User: Here is a nanobody designed against a bacterial P-II family nitrogen regulator.

Target: MSKLKLVVIILNKEEFLDELLEGFLELDVRGATVIDSVGMGQLIANVPIFGGLRSLMSGARPYNKTILTVVDEEKIKPIIDVFEQICGCLDDPGSGLVFVLPVDYARGLQDKALS

Starting nanobody: QVQLVESGGGLVRTGGSLRLSCAASGSTFRFLAFKWYRQAPGLQREWIATITSRGTTRYASSVEGRFTGSRENEETVYLYLNNLEPEDTAVYYCEVFVARSQEYYWGQGTQVTVSS

Backbone model:
């Protein structure tokens, strides 16, 4: 119970998504949900009052991917290692963001699509 | 059980080129990425390139535009070193990570020496 964690991955470079999911399969991570998302820079650029900010935020990405997976605590470090092997060190600019939250209660964690 | 062998190093003049290779053997697991590092005397190992299972590449800013990585097959990658400068003198290492076993493997390295 207290050892279940939600791993949240903000993936800025979607070209690495398939490789990440392949790595998760090697770790026996049995389910992940991928959400299309936009960062703050995209929201600012789409608000008319801030339309001029879009040109000042060169390099801002209109889209990224948010990956959610509920795993046992022991899989956190392997997941981060896989991410860094593919996408680069999390301390480097533009690599993305990984954070982890406790999960107090979960049901429905069996996913035949990945088993 | 995984063995990595780097090769292709040598002595070249400034402005010259080399092709390094890295061959992996002895694994039944897939390699998610091959990474290239280098280590100059007295310095820490420096990451310089990554070549993923699908052939996507990333480079350190110090070598981008001059070095090119490619993947020949599941077990072999190349690193093309162009417009070499004396500052590129180092031992070049290849590394793989096997996710299922959580193990890192690298070889003995190949020496690159760039003379003025």

How does it sit?

Expert: It lies across a mostly helical, acidic surface. In CDR1, R30 forms a salt bridge with target E26, and L32 rests on V82 and I86. CDR2 covers target F16 and the acids D18, E19 and E22, while CDR3 reaches L27, E26, D28, P78 and Q85. Numbering is sequential along each chain, with no antibody scheme.

Structures and outcomes here are computed, not measured, with each change judged by how a model scores the predicted interface. Each variant is compared with the parent sequence, the best design so far.

User: Binder F97, in CDR3, lies against target Q85. What does F97V do?

Expert: Predicted affinity is far lower, and the model finds no reliable pose. Valine probably cannot fill the space the ring occupies.

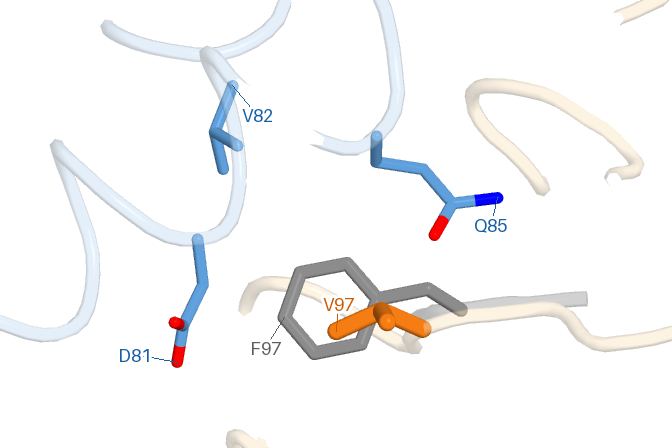
F97V near target D81, V82 and Q85, with the old side chain gray, the new one orange and target residues blue. Here and below, any dashes link polar atoms that lie close in one sampled model; the text goes by what most predictions agree on, which may be fewer bonds.

User: And Y104F, where the CDR3 tyrosine only grazes target D81 and Q85?

Expert: It comes out level in the prediction and is not kept. F104 settles against Q85, but binder T52 and R54 lose some contact with E19, perhaps offsetting that gain.

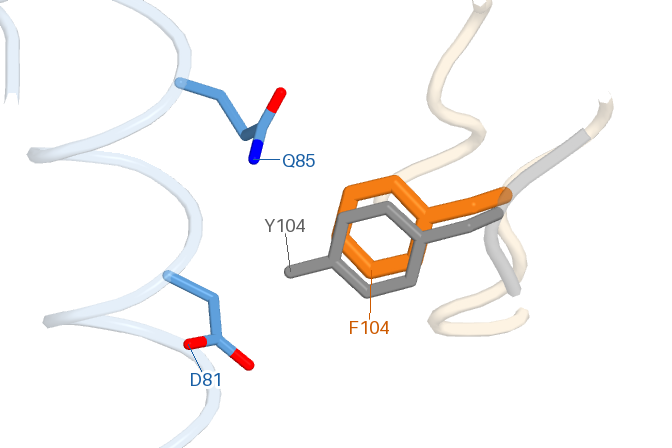
Y104F beside target D81 and Q85.

User: What about R58K/F97V/Y104Q? Besides those CDR3 positions, it changes the CDR2 arginine that lies on target F16 and C87 and hydrogen-bonds to the I86 backbone.

Expert: This variant is far inferior by the score, with no dependable pose. F97V does that alone, so the other changes cannot be judged.

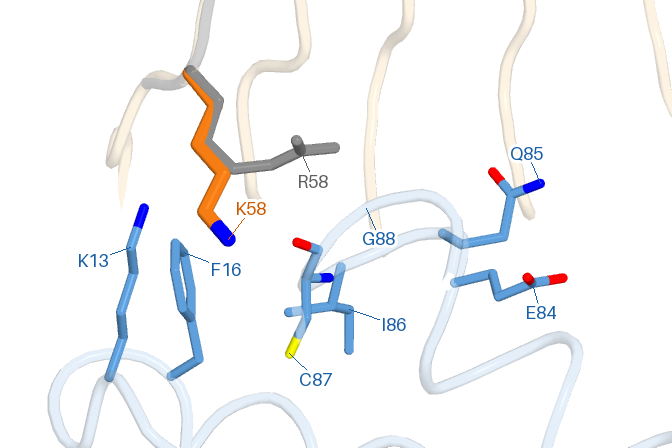
R58K overlaid on the parent's pose, near target F16, I86 and C87.

User: In CDR2, R54 lies along target D18 and E19, hydrogen-bonds to E19 through its backbone, and forms salt bridges with D18 and E22. How does R54K fare?

Expert: Predicted affinity is about the same, so the parent stays. Lysine keeps the E19 packing and the E22 bridge, suggesting that the D18 bridge is dispensable.

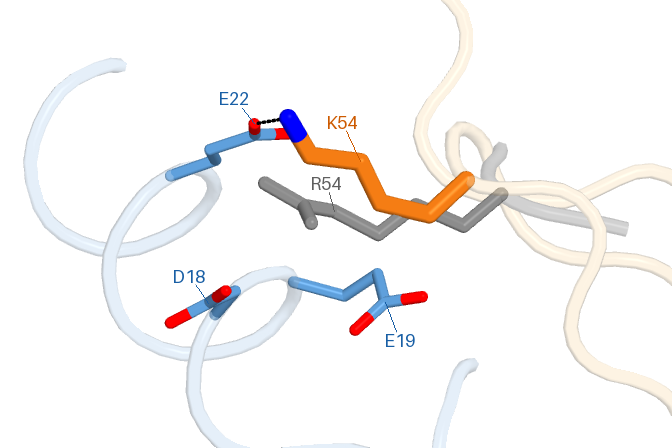
R54K among target D18, E19 and E22.

User: And R54H, at the same acidic patch?

Expert: Another tie by the score, and it is not adopted. The pose shifts: H54 rests on target F16 and I86, binder T52 loses F16 and E19, and R30 picks up E19 and E22. The rearrangement may compensate for the lost bridges.

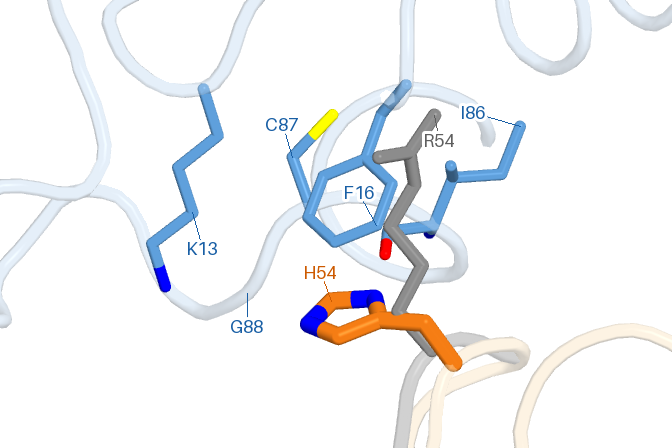
R54H near target F16 and I86, with the old binder overlaid on the new pose.

User: R54Y/A99K/Q102Y changes that arginine and two CDR3 residues, A99 on target L27 and Q102 on P78. What happens?

Expert: It comes out far behind in the prediction, without a credible pose. Crowding by the larger CDR3 side chains is possible, but no single change can be blamed.

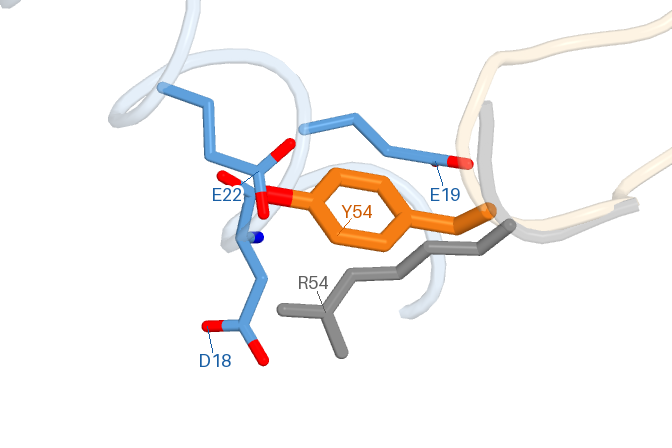
R54Y overlaid on the parent's pose, beside target D18, E19 and E22.

User: How about R30W/L32Y/Y104L? R30 pairs with target E26, L32 covers V82 and I86, and Y104 brushes D81 and Q85.

Expert: Little change in affinity is expected, and the parent remains. W30 lies against E26, Y32 makes no lasting contact, L104 skims Q85, and binder T52 gains I86. New packing may balance what is lost.

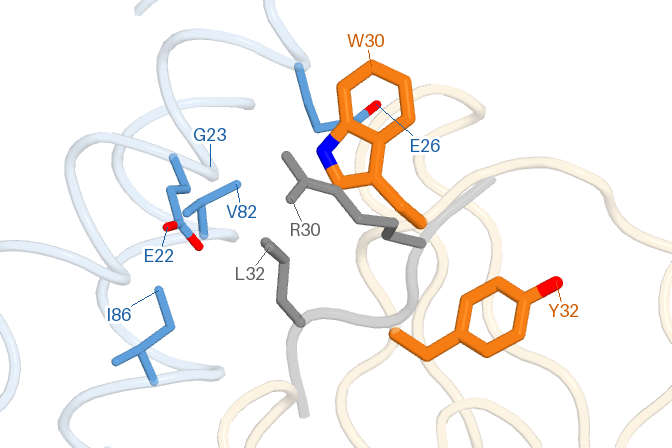
L32Y and R30W near target E22, G23, E26, V82 and I86.

User: What if L32G alone removes the side chain over target V82 and I86?

Expert: That is expected to reduce affinity sharply, and no reliable pose emerges. Since tyrosine is tolerated in the previous combination without steady contact, the cause may be lost bulk or a looser CDR1 rather than leucine's particular contacts.

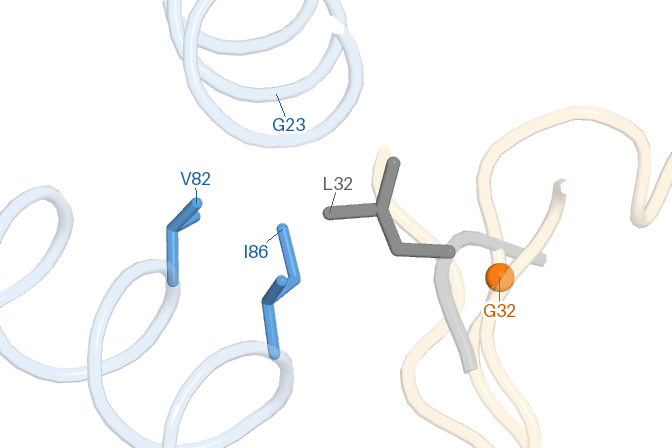
L32G overlaid on the parent's pose, near target G23, V82 and I86.

User: K35, in CDR1, lightly touches target E84 and Q85. What does K35Y do?

Expert: It falls far behind in the prediction, and the model cannot place it confidently. Such faint contacts don't explain this, though a rigid ring may not fit where a flexible lysine does.

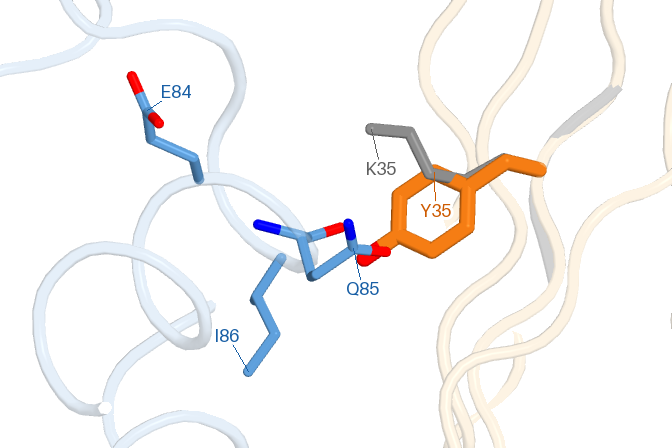
K35Y overlaid on the parent's pose, near target E84, Q85 and I86.

User: And T56V, where the CDR2 threonine rests on target F16?

Expert: Predicted affinity hardly moves, so it is not kept. The similarly shaped valine holds F16 and adds E15, suggesting the hydroxyl matters little.

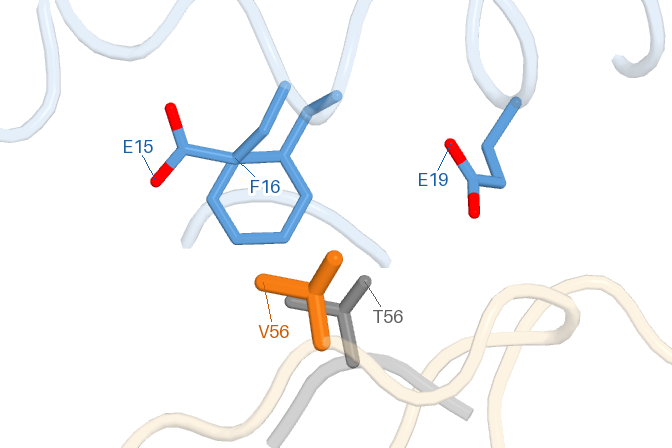
T56V beside target E15, F16 and E19.

User: What about F97S, replacing the ring against target Q85?

Expert: It is greatly inferior by the score, with no trustworthy pose. Small side chains, polar or hydrophobic, seem unable to stand in for that ring.

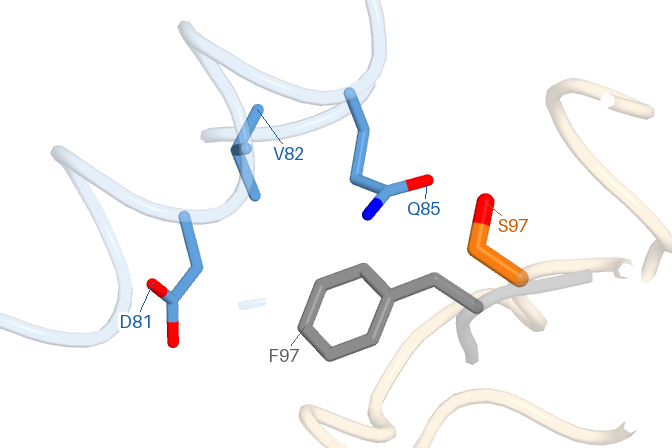
F97S overlaid on the parent's pose, near target D81, V82 and Q85.

User: S53, in CDR2, just brushes target E19 and E22. How does S53P fare?

Expert: It comes out ahead in the prediction and becomes the parent sequence. P53 packs against target I86 and binder A33 gains Q85, although T52 loses packing on F16 and E19, and R54 on D18. Proline plausibly stiffens the loop while offering I86 a nonpolar partner.

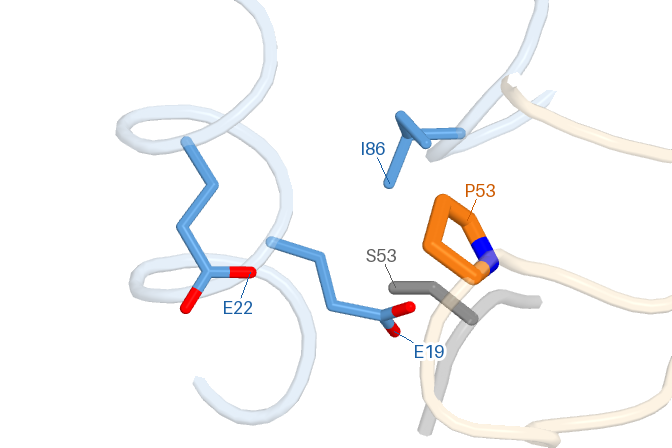
S53P near target E19, E22 and I86.

User: What does R30K/G55N/R58K do to this parent?

Expert: Here R30 lies on target E26, G55 in CDR2 grazes E19, and R58 lightly touches E84 through G88. Predicted affinity is lower with the changes, so they are dropped. K30 only skims E26, while N55 and K58 hold no steady contact. Binder R54 regains D18, but P53 loses I86. Keeping the positive charges is apparently not enough, though the changes cannot be separated.

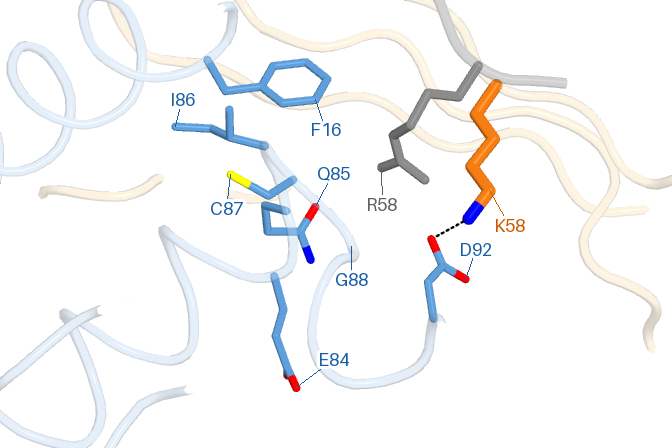
R58K near target F16 and the stretch from E84 to G88.

User: R100, in CDR3, hydrogen-bonds to the backbone of target E26. What about R100G?

Expert: It is expected to reduce affinity severely, leaving no convincing pose. Glycine probably removes an anchor and loosens the loop as well.

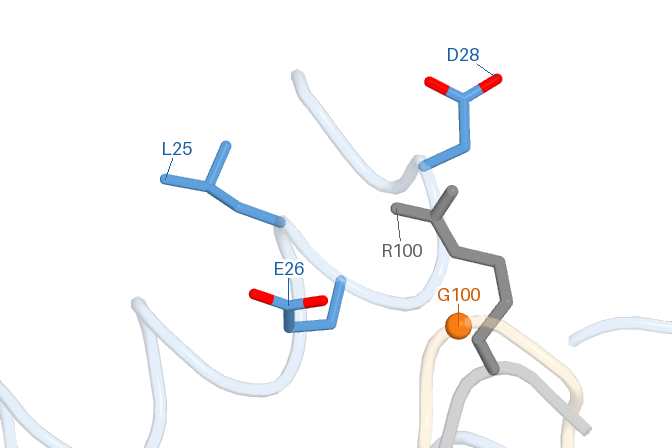
R100G near target L25, E26 and D28.

User: And F29Y/T56K/Y104F? F29 in CDR1 has no steady target contact, T56 rests on F16, and Y104 grazes Q85.

Expert: This variant is superior by the score and becomes the parent. Y29 still makes no steady contact, K56 packs on target E15 and F16 and forms a salt bridge with E19, and F104 lies on Q85. Binder T52 and R58 regain F16, and R58 hydrogen-bonds to the Q85 backbone. Lysine suits this acidic patch, and Y104F alone is neutral in the starting design, but nothing isolates the source of the gain.

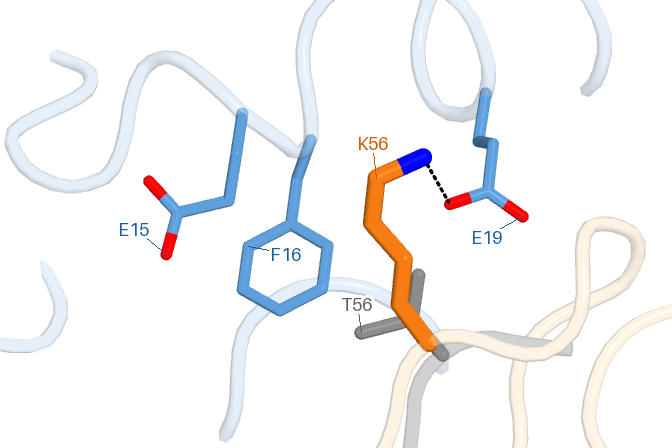
T56K beside target E15, F16 and E19.

User: F97 now lies against target V82 and Q85. What does F97Y do?

Expert: It draws level in the prediction, so phenylalanine stays. Y97 keeps Q85 but loses V82. Set beside valine and serine, this suggests that a large aromatic ring is what counts.

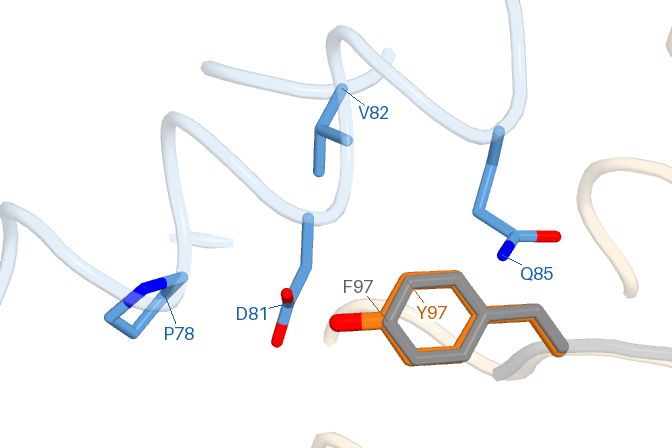
F97Y near target P78, D81, V82 and Q85.

User: And S101T, at a CDR3 position with no lasting target contact?

Expert: Predicted affinity is essentially unchanged, and the parent stays. Threonine makes no steady contact either, so its extra methyl probably has nothing to act on.

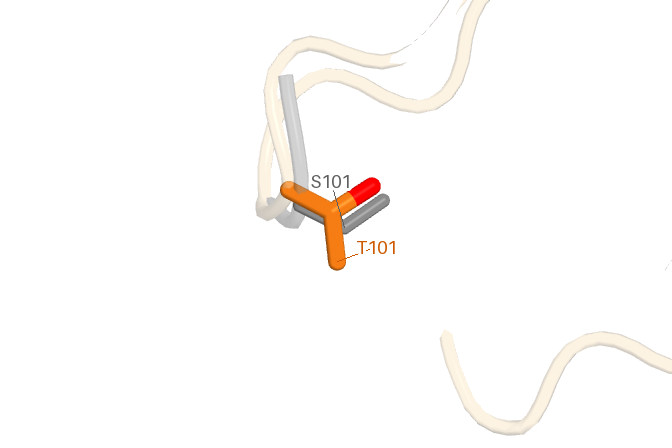
S101T, with no target residue close enough to be drawn.

User: T52, in CDR2, packs on target F16 and E19 and hydrogen-bonds to E19. How does T52A fare?

Expert: It is expected to enhance affinity and is carried forward. A52 keeps both packing contacts without the hydrogen bond. Binder R30 gains a salt bridge to E22, L32 trades I86 for G23, and K35 hydrogen-bonds to Q85, while the bridges from R54 to D18 and K56 to E19 disappear. The smaller side chain may let the whole nanobody settle more favorably.

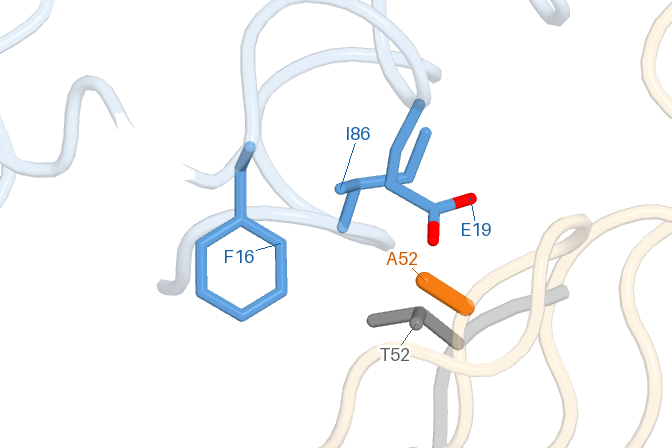
T52A near target F16, E19 and I86.

User: What about R100A? The arginine now has a salt bridge to target D28 as well as its bond to the E26 backbone.

Expert: It comes out behind in the prediction and is not kept. A100 only brushes E26, and both polar links are gone. The penalty is milder than for glycine in an earlier parent, perhaps because alanine leaves the loop less flexible.

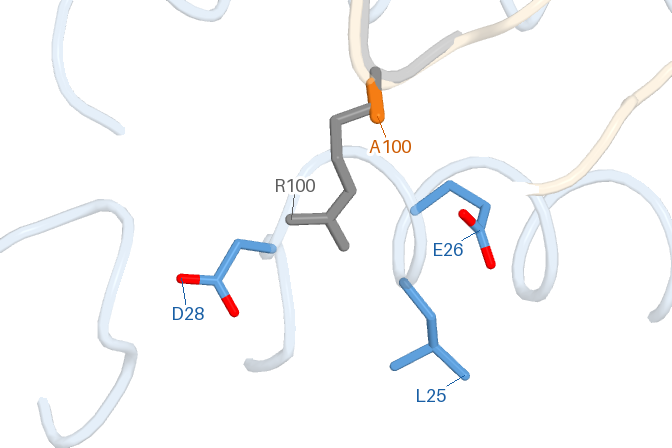
R100A near target L25, E26 and D28.

User: Which design is best overall, and what does this target want?

Expert: The best carries F29Y/T52A/S53P/T56K/Y104F. It is far superior to the start by the score, although its predicted interface is only moderately confident.

Final nanobody: QVQLVESGGGLVRTGGSLRLSCAASGSTYRFLAFKWYRQAPGLQREWIATIAPRGKTRYASSVEGRFTGSRENEETVYLYLNNLEPEDTAVYYCEVFVARSQEFYWGQGTQVTVSS

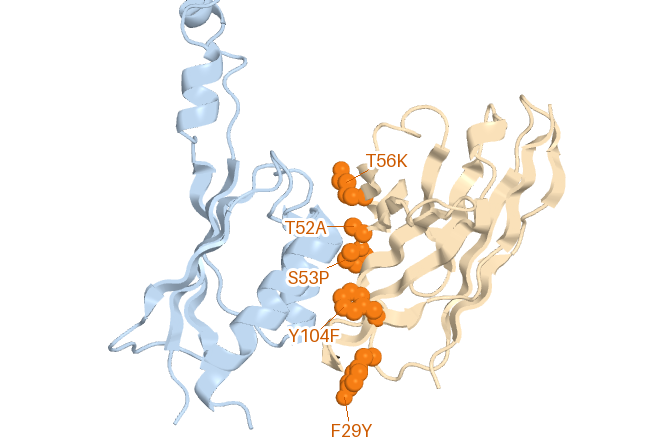
The final complex, with the target pale blue, the binder pale orange and side chains that differ from the start as orange spheres.

The predictions favor an aromatic ring at binder position 97, against target V82 and Q85, and arginine at 100, reaching the E26 backbone and D28. They also favor keeping bulk at 32, near target G23 and V82, and lysine over tyrosine at 35, beside Q85.

In CDR2 they favor compact side chains: alanine at 52 on target F16 and E19, and proline at 53 against I86. Binder R30, R54 and K56 face the acidic surface, but their individual salt bridges appear negotiable. R58 lies on target F16 and C87, though it is never tested alone. Binder positions 54, 56, 101 and 104 tolerate conservative changes.

The predictions disfavor small residues at 97 and 100, glycine at 32 and tyrosine at 35. They also caution against treating every polar contact as essential, since the best design comes out ahead while giving some up.